Designing a minibinder against a Streptomyces ANTAR domain

The surface in question belongs to an ANTAR domain-containing protein from an unclassified Streptomyces. It is almost entirely helical, with leucines, valines and alanines interspersed among charged and polar side chains. The binder is a 66-residue miniprotein with two helices.

Target sequence, possibly one domain of the protein: MRDQENPRPSDEAGELEEKVAELRRAVVSHAVVDQAVGVVVAYCGLAPDAARDVLDDISRDSGTELRSVSERLVRWPHEGRLPDDLRRPLEAALDRRRGDTP

Starting binder: SLSKEEIIIKALRRHDDINDKLLKIIDEIEDDDDDDDEEIEKLERLLSSIGFAIGAEIVKYLRNNS

In silico complex, binder last:
Amino acid sequence: MRDQENPRPSDEAGELEEKVAELRRAVVSHAVVDQAVGVVVAYCGLAPDAARDVLDDISRDSGTELRSVSERLVRWPHEGRLPDDLRRPLEAALDRRRGDTP
Amino acid sequence: SLSKEEIIIKALRRHDDINDKLLKIIDEIEDDDDDDDEEIEKLERLLSSIGFAIGAEIVKYLRNNS
């Protein structure tokens, strides 16, 4: 009985499970990147879009994934300092943008 | 009266709290046998409304606390 009006075309439950997993990953991934943008905005005085470009530059220059860069940047206000291996690419990214802020 | 670091940390905590609530809603969808499409649409709307860059919120807060 059971599945007559709602026949399962093999993977309908699997598709829902995948969508839920995707939403979960998006929440986690979106959160840390947005937080890192906020940290850069606060410390560097950039608009959010420019701060995101700075994150992208740091990721590219250091060969480190954006998520990993973001996780490290979020620790900055908690630790009160930024490690040198992030500070140098951050400063380079800021120099490339030089005074785009008012 | 809050320091810059305290303002940033407060904004990060607020953002974490909102994300924890989203994850809880996602868990409820997984556990529910009812129509999950409606719950997913609610989540997508919540995610869209929370998707503001936290940086814009920090700047606004710092300006208002001068």

The structures are computational predictions, and every outcome comes from scoring their interfaces, not from measurement. All changes are made in the binder, and the starting sequence serves as the first working design.

The first candidate, p.Ile29Val, is predicted to be about neutral and is not kept. It shortens a hydrophobic side chain in the first helix, but neither version docks convincingly, so there are no contacts to compare.

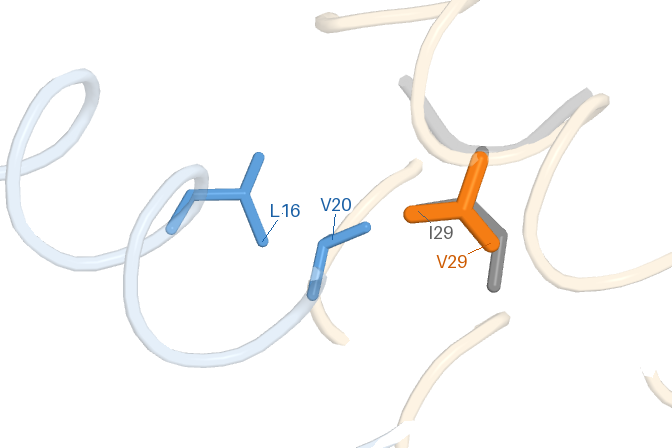
The p.Ile29Val site beside target Leu16 and Val20, with the old side chain gray, the new one orange and target residues blue. These views use one predicted model apiece and draw its polar contacts as dashes; the description keeps to bonds found in a majority of the models.

Combining p.Lys4Ile and p.Asn19Asp is disfavored by the calculation. The first helix loses a positive charge and gains a negative one, but the binder's placement stays uncertain and offers no explanation. The starting sequence remains.

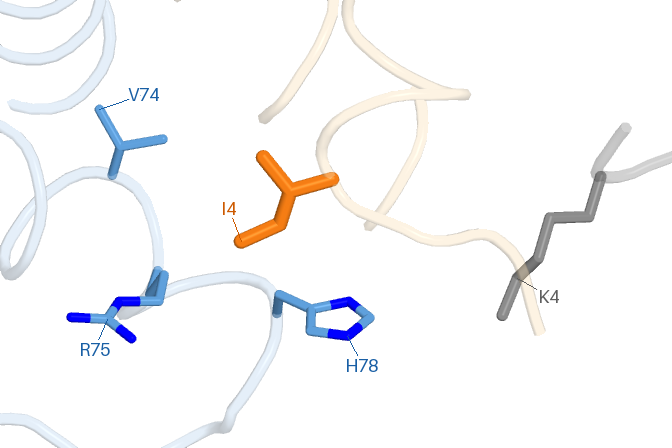
The p.Lys4Ile site near target Val74, Arg75 and His78, with the old binder superposed on the new pose.

With p.Ile9Leu, p.Leu12Phe, p.Glu30Leu and p.Gly55His, the modelled interaction gets stronger, and a well-defined complex appears. Along the first helix, Leu9 rests on target Pro77 and His78, Phe12 lies against target Gln35, Val39, Val74 and Pro77, and Leu30 meets target Leu16, Glu17 and Val20. In the second, His55 hydrogen-bonds to the backbone of target Asp34 and contacts target Val37 and Pro48. Added hydrophobic surface plausibly anchors the binder, though no single change can be credited. This becomes the working design.

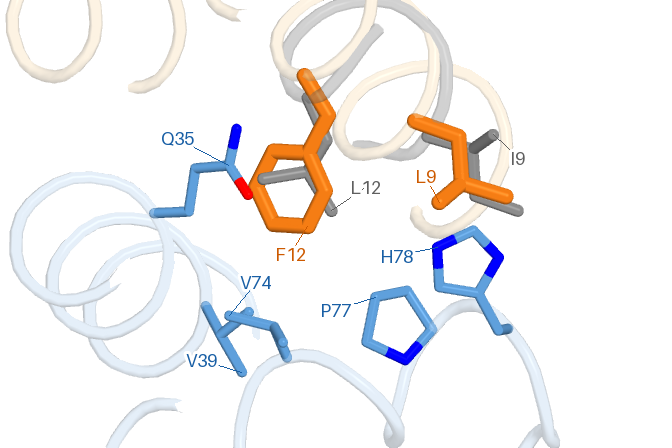
The p.Leu12Phe and p.Ile9Leu sites with target Gln35, Val39, Val74, Pro77 and His78.

The set p.Asn19Gly, p.Asp27Asn and p.Val59Ile is predicted to be strongly deleterious and is dropped. Binder Asn19 had leaned on target Val27, Asp27 had formed a salt bridge with target Arg24, and Val59 had grazed target Val41. The variant has no reliable placement. Neutralizing the aspartate and putting a flexible glycine into a helix are both plausible causes.

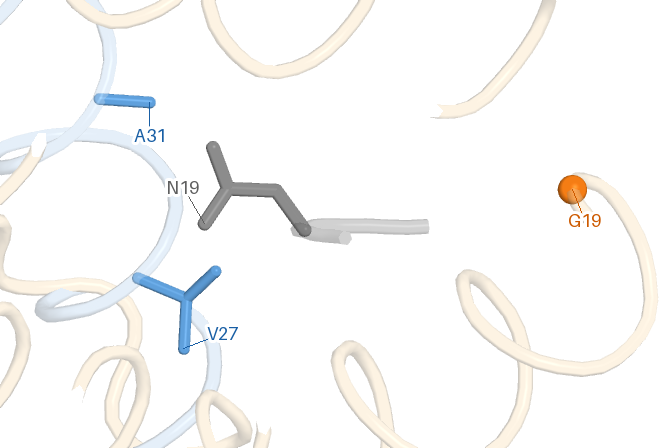
The p.Asn19Gly site near target Val27 and Ala31, overlaid on the earlier pose.

Pairing p.Ile8Trp with p.Asp27Arg is far inferior by the score, and the docking again becomes uncertain. Binder Ile8 had fitted against target Ala42, Tyr43 and Pro77, where an indole may be too large, while arginine at 27 would turn attraction to target Arg24 into repulsion. Neither is kept.

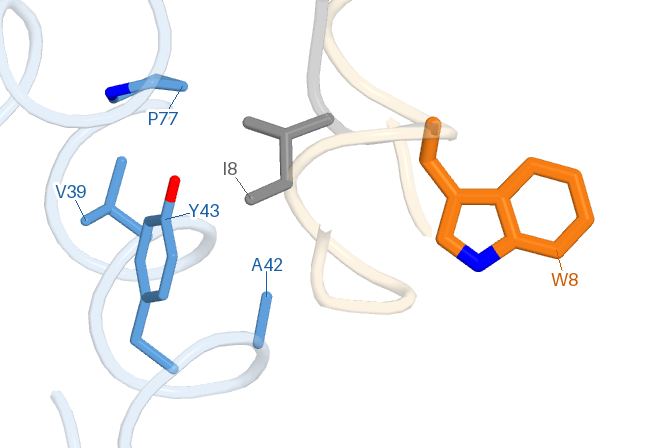
The p.Ile8Trp site among target Val39, Ala42, Tyr43 and Pro77, overlaid on the earlier pose.

Under p.Lys4Val, p.Glu5Asp and p.Phe12His, the modelled interaction gets much weaker, leaving no dependable pose or reason to keep them. Binder Lys4 had hydrogen-bonded to the backbone of target Ala42, and Glu5 to target Tyr43. Shorter side chains may not reach those partners, and polar histidine probably suits the valine-lined patch less well than phenylalanine.

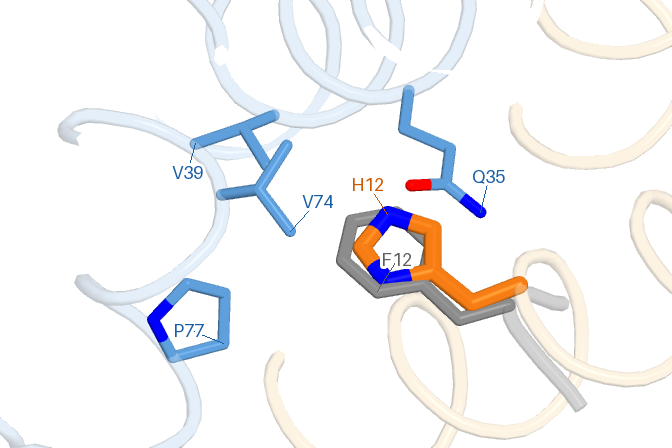
The p.Phe12His site with target Gln35, Val39, Val74 and Pro77.

On its own, p.Ile54Leu is favored by the calculation and joins the working design. Isoleucine only brushes target Asp34 and Gln35, whereas leucine settles against both, presumably because branching farther from the backbone fits this spot better. The gain comes even though binder Phe12 loses contact with target Pro77.

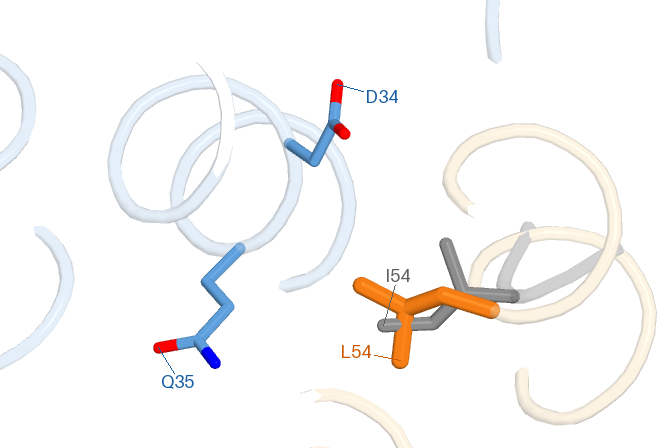
The p.Ile54Leu site beside target Asp34 and Gln35.

The candidate with p.Leu9Val, p.Ile26Ser and p.Gly51Asp is heavily disfavored and is set aside. Binder Val9 retains leucine's partners. Ser26 gains a hydrogen bond to target Arg24 but gives up isoleucine's contact with target Leu23, which binder Glu44 now lies against. Asp51 puts a carboxylate beside target Asp34, which glycine had hardly reached. That repulsion and the lost hydrophobic contact are the likely costs.

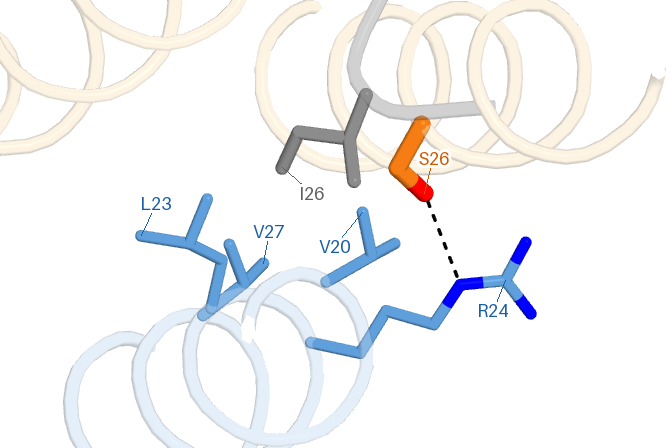
The p.Ile26Ser site with target Val20, Leu23, Arg24 and Val27.

For p.Leu9His, p.Ile26Met and p.Ile58Tyr, the predicted effect is severely deleterious, with no trustworthy docking, and the working design stands. The original side chains had covered target Pro77 and His78, Leu23 and Arg24, and Gly38 and Ala42, respectively. Tyrosine may be too bulky where the helices approach over such small residues, although the other changes could contribute.

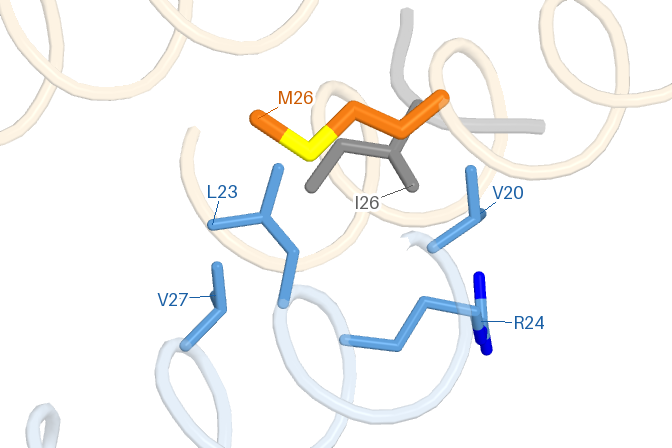
The p.Ile26Met site near target Val20, Leu23, Arg24 and Val27, overlaid on the earlier pose.

Tried alone, p.Glu5Gln is inferior by the score and is not adopted. Glutamine abandons target Tyr43 and hydrogen-bonds to the backbone of target Pro77 instead. Elsewhere, binder Phe12 regains that proline, and binder His15 gains a hydrogen bond to target Asp34 while His55 loses its own to that residue's backbone. These exchanges do not clearly explain the decline.

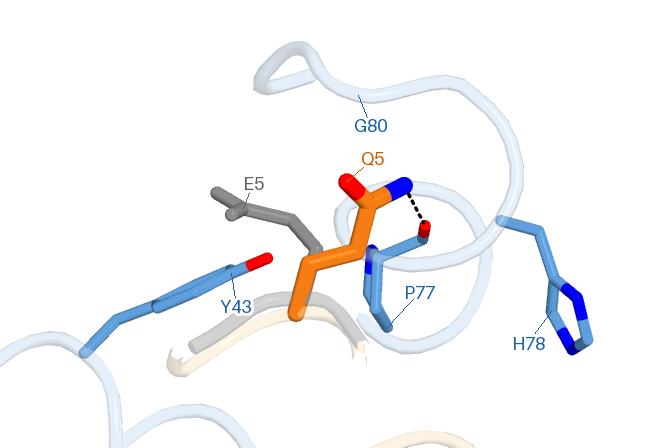
The p.Glu5Gln site with target Tyr43, Pro77, His78 and Gly80.

Together, p.Asp27Arg and p.Leu30Phe make the modelled interaction far weaker and are discarded. The placement is no longer dependable. Arginine again replaces the salt-bridge partner of target Arg24 with a like charge, and phenylalanine may fit poorly where leucine met target Glu17 and Val20.

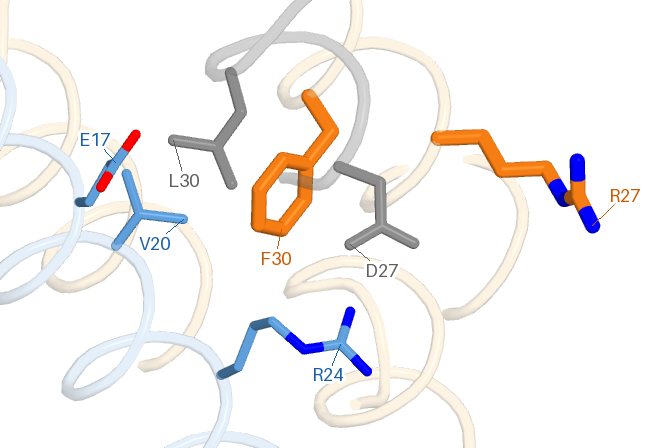
The p.Leu30Phe and p.Asp27Arg sites near target Glu17, Val20 and Arg24, overlaid on the earlier pose.

The single change p.His15Trp is strongly disfavored by the calculation, so histidine stays. Both rings contact target Ala31 and Gln35. Tryptophan also reaches target Asp34, but trades histidine's hydrogen bond to Gln35 for one to the Ala31 backbone. Binder Leu22 comes away from target Val27, suggesting that the larger ring disturbs the neighboring fit.

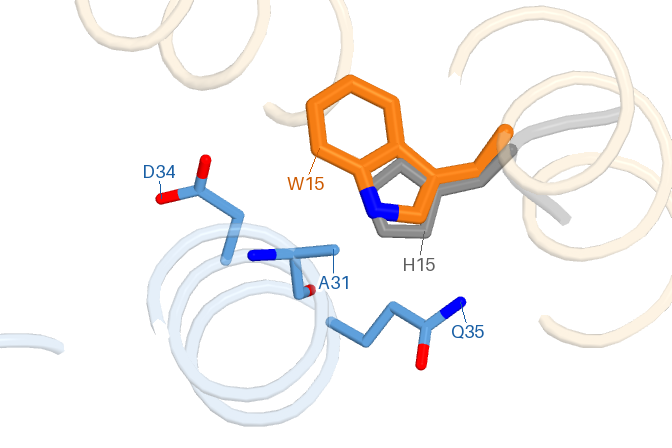
The p.His15Trp site with target Ala31, Asp34 and Gln35.

A candidate carrying p.Ile26Thr and p.Glu44Lys is superior by the score, and both go forward. Threonine keeps isoleucine's contacts with target Leu23 and Arg24 and adds a hydrogen bond to the arginine. Its methyl group presumably preserves the packing that serine lacked. Binder position 44 only skims target Leu23 with either residue, but the charge reversal could still contribute.

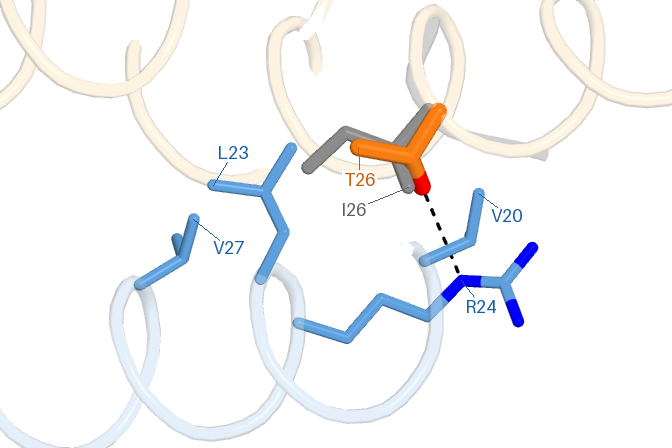
The p.Ile26Thr site with target Val20, Leu23, Arg24 and Val27.

Introducing p.Phe12Pro is predicted to be highly deleterious, and it is not retained. No convincing complex remains. Proline removes the ring that covered target Gln35, Val39 and Val74, and probably distorts the binder helix because it cannot donate a backbone hydrogen bond.

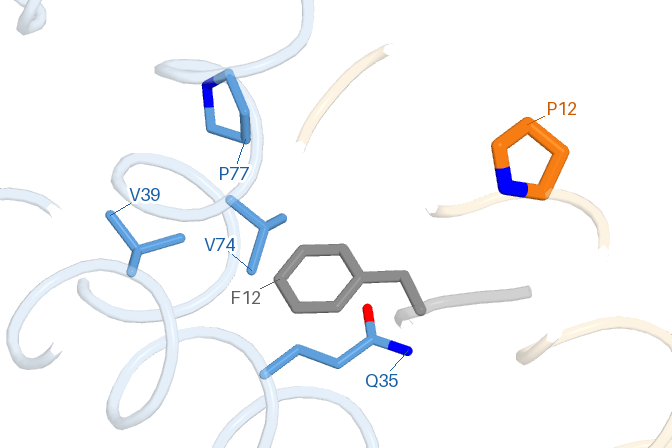
The p.Phe12Pro site near target Gln35, Val39, Val74 and Pro77, overlaid on the earlier pose.

When p.Glu5Gln returns alongside p.Asp35Asn and p.Asn64Glu, the modelled interaction gets stronger and the working design takes all three. Binder Gln5 again switches its hydrogen bond from target Tyr43 to the Pro77 backbone, while binder positions 35 and 64 have no persistent partners before or after. Binder Ile8 gains target Val39, but Phe12 loses target Val74 and Ile58 loses target Ala42. The contacts leave the improvement unexplained, and glutamine alone was disfavored in an earlier background.

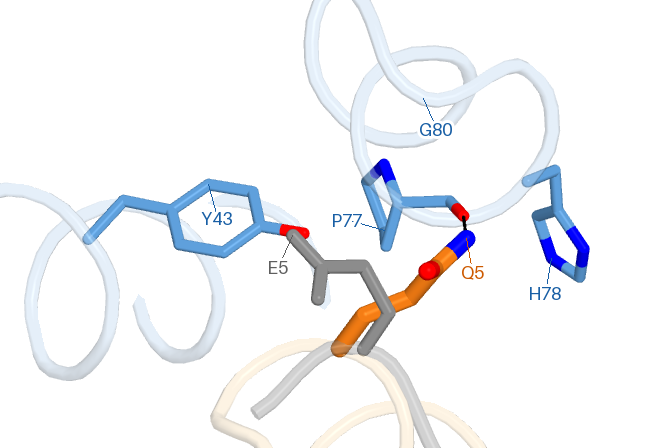
The p.Glu5Gln site among target Tyr43, Pro77, His78 and Gly80.

The combination p.Lys4Phe, p.Ile8Tyr and p.Asp27Glu is far inferior by the score, lacks a credible pose and is left behind. Binder Lys4 had lain on target Tyr43, and Ile8 against target Val39, Ala42, Tyr43 and Pro77, so the new rings may crowd this corner. Glutamate keeps the charge that pairs with target Arg24, but its extra length may not suit the geometry.

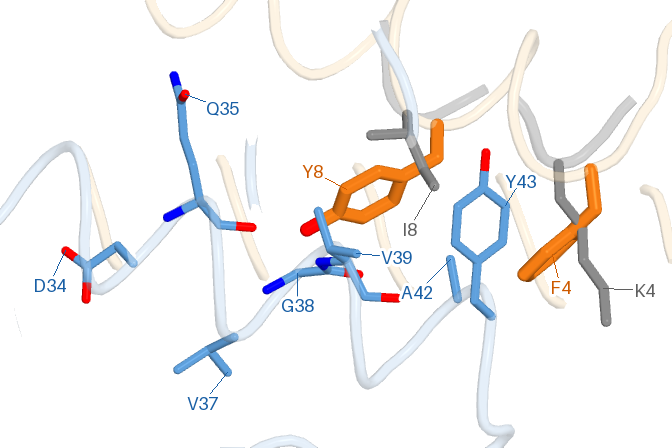
The p.Ile8Tyr and p.Lys4Phe sites with target Asp34, Gln35, Val37, Gly38, Val39, Ala42 and Tyr43, overlaid on the earlier pose.

Making p.Asp36Ala, p.Val59Leu and p.Ser66Ala is predicted to be beneficial, and all are kept. Binder Leu59 lies against target Val41 and Pro48, where valine had only grazed Val41. Ala36 keeps aspartate's contact with target Leu16 without placing a charge beside it, and binder position 66 still has no lasting partner. A better hydrophobic fit is the likely reason, though the contributions cannot be separated.

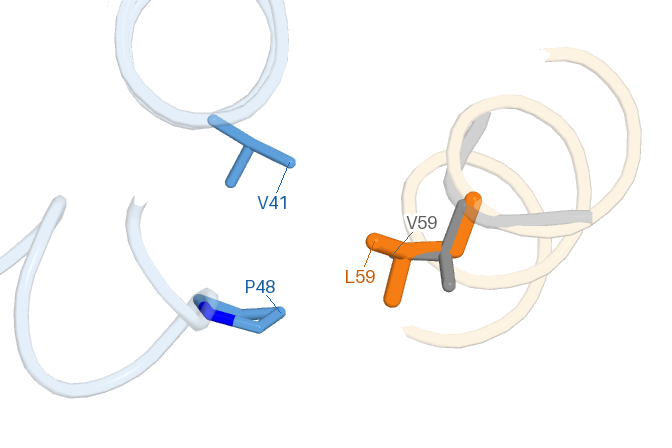
The p.Val59Leu site beside target Val41 and Pro48.

That candidate is the best overall, far superior to the start by the score and with a confidently predicted interface. Its sequence is: SLSKQEIILKAFRRHDDINDKLLKITDEILDDDDNADEEIEKLKRLLSSIGFALHAEILKYLRENA

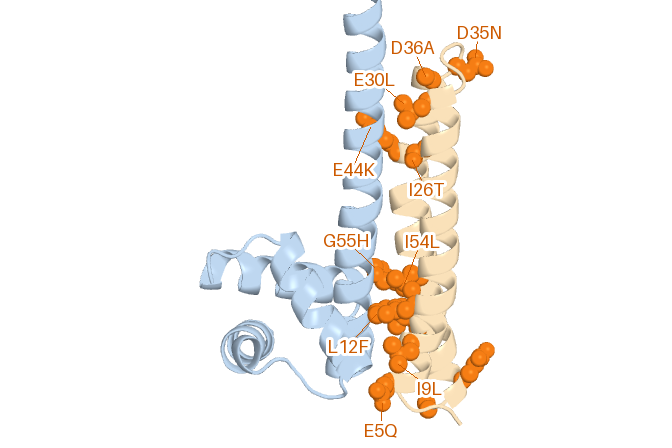
The final complex, with the target pale blue, the binder pale orange and side chains that differ from the start as orange spheres.

For this target, the predictions favor two helices presenting mostly medium-sized hydrophobic side chains. On the first, binder Ile8, Leu9 and aromatic Phe12 cover the patch around target Val39, Tyr43 and Pro77, Leu22 and Leu23 meet target Val27, and Ile29 and Leu30 cover target Val20. On the second, binder Ile40, Leu43 and Leu47 follow the stretch from target Lys19 to His30. Leucine is favored at binder position 54 and, in combination, at 59.

The favored polar residues have specific partners: binder His15 and Asp16 with target Gln35, Thr26 and Asp27 with target Arg24, Asp37 with target Lys19, and His55 with the target Asp34 backbone. The calculation argues most directly against proline at binder position 12 and tryptophan at 15. On the less certain evidence of combined changes, it also disfavors aromatic rings at 8 and 58, an acid at 51 facing target Asp34, and replacing Asp27, especially with a positive charge.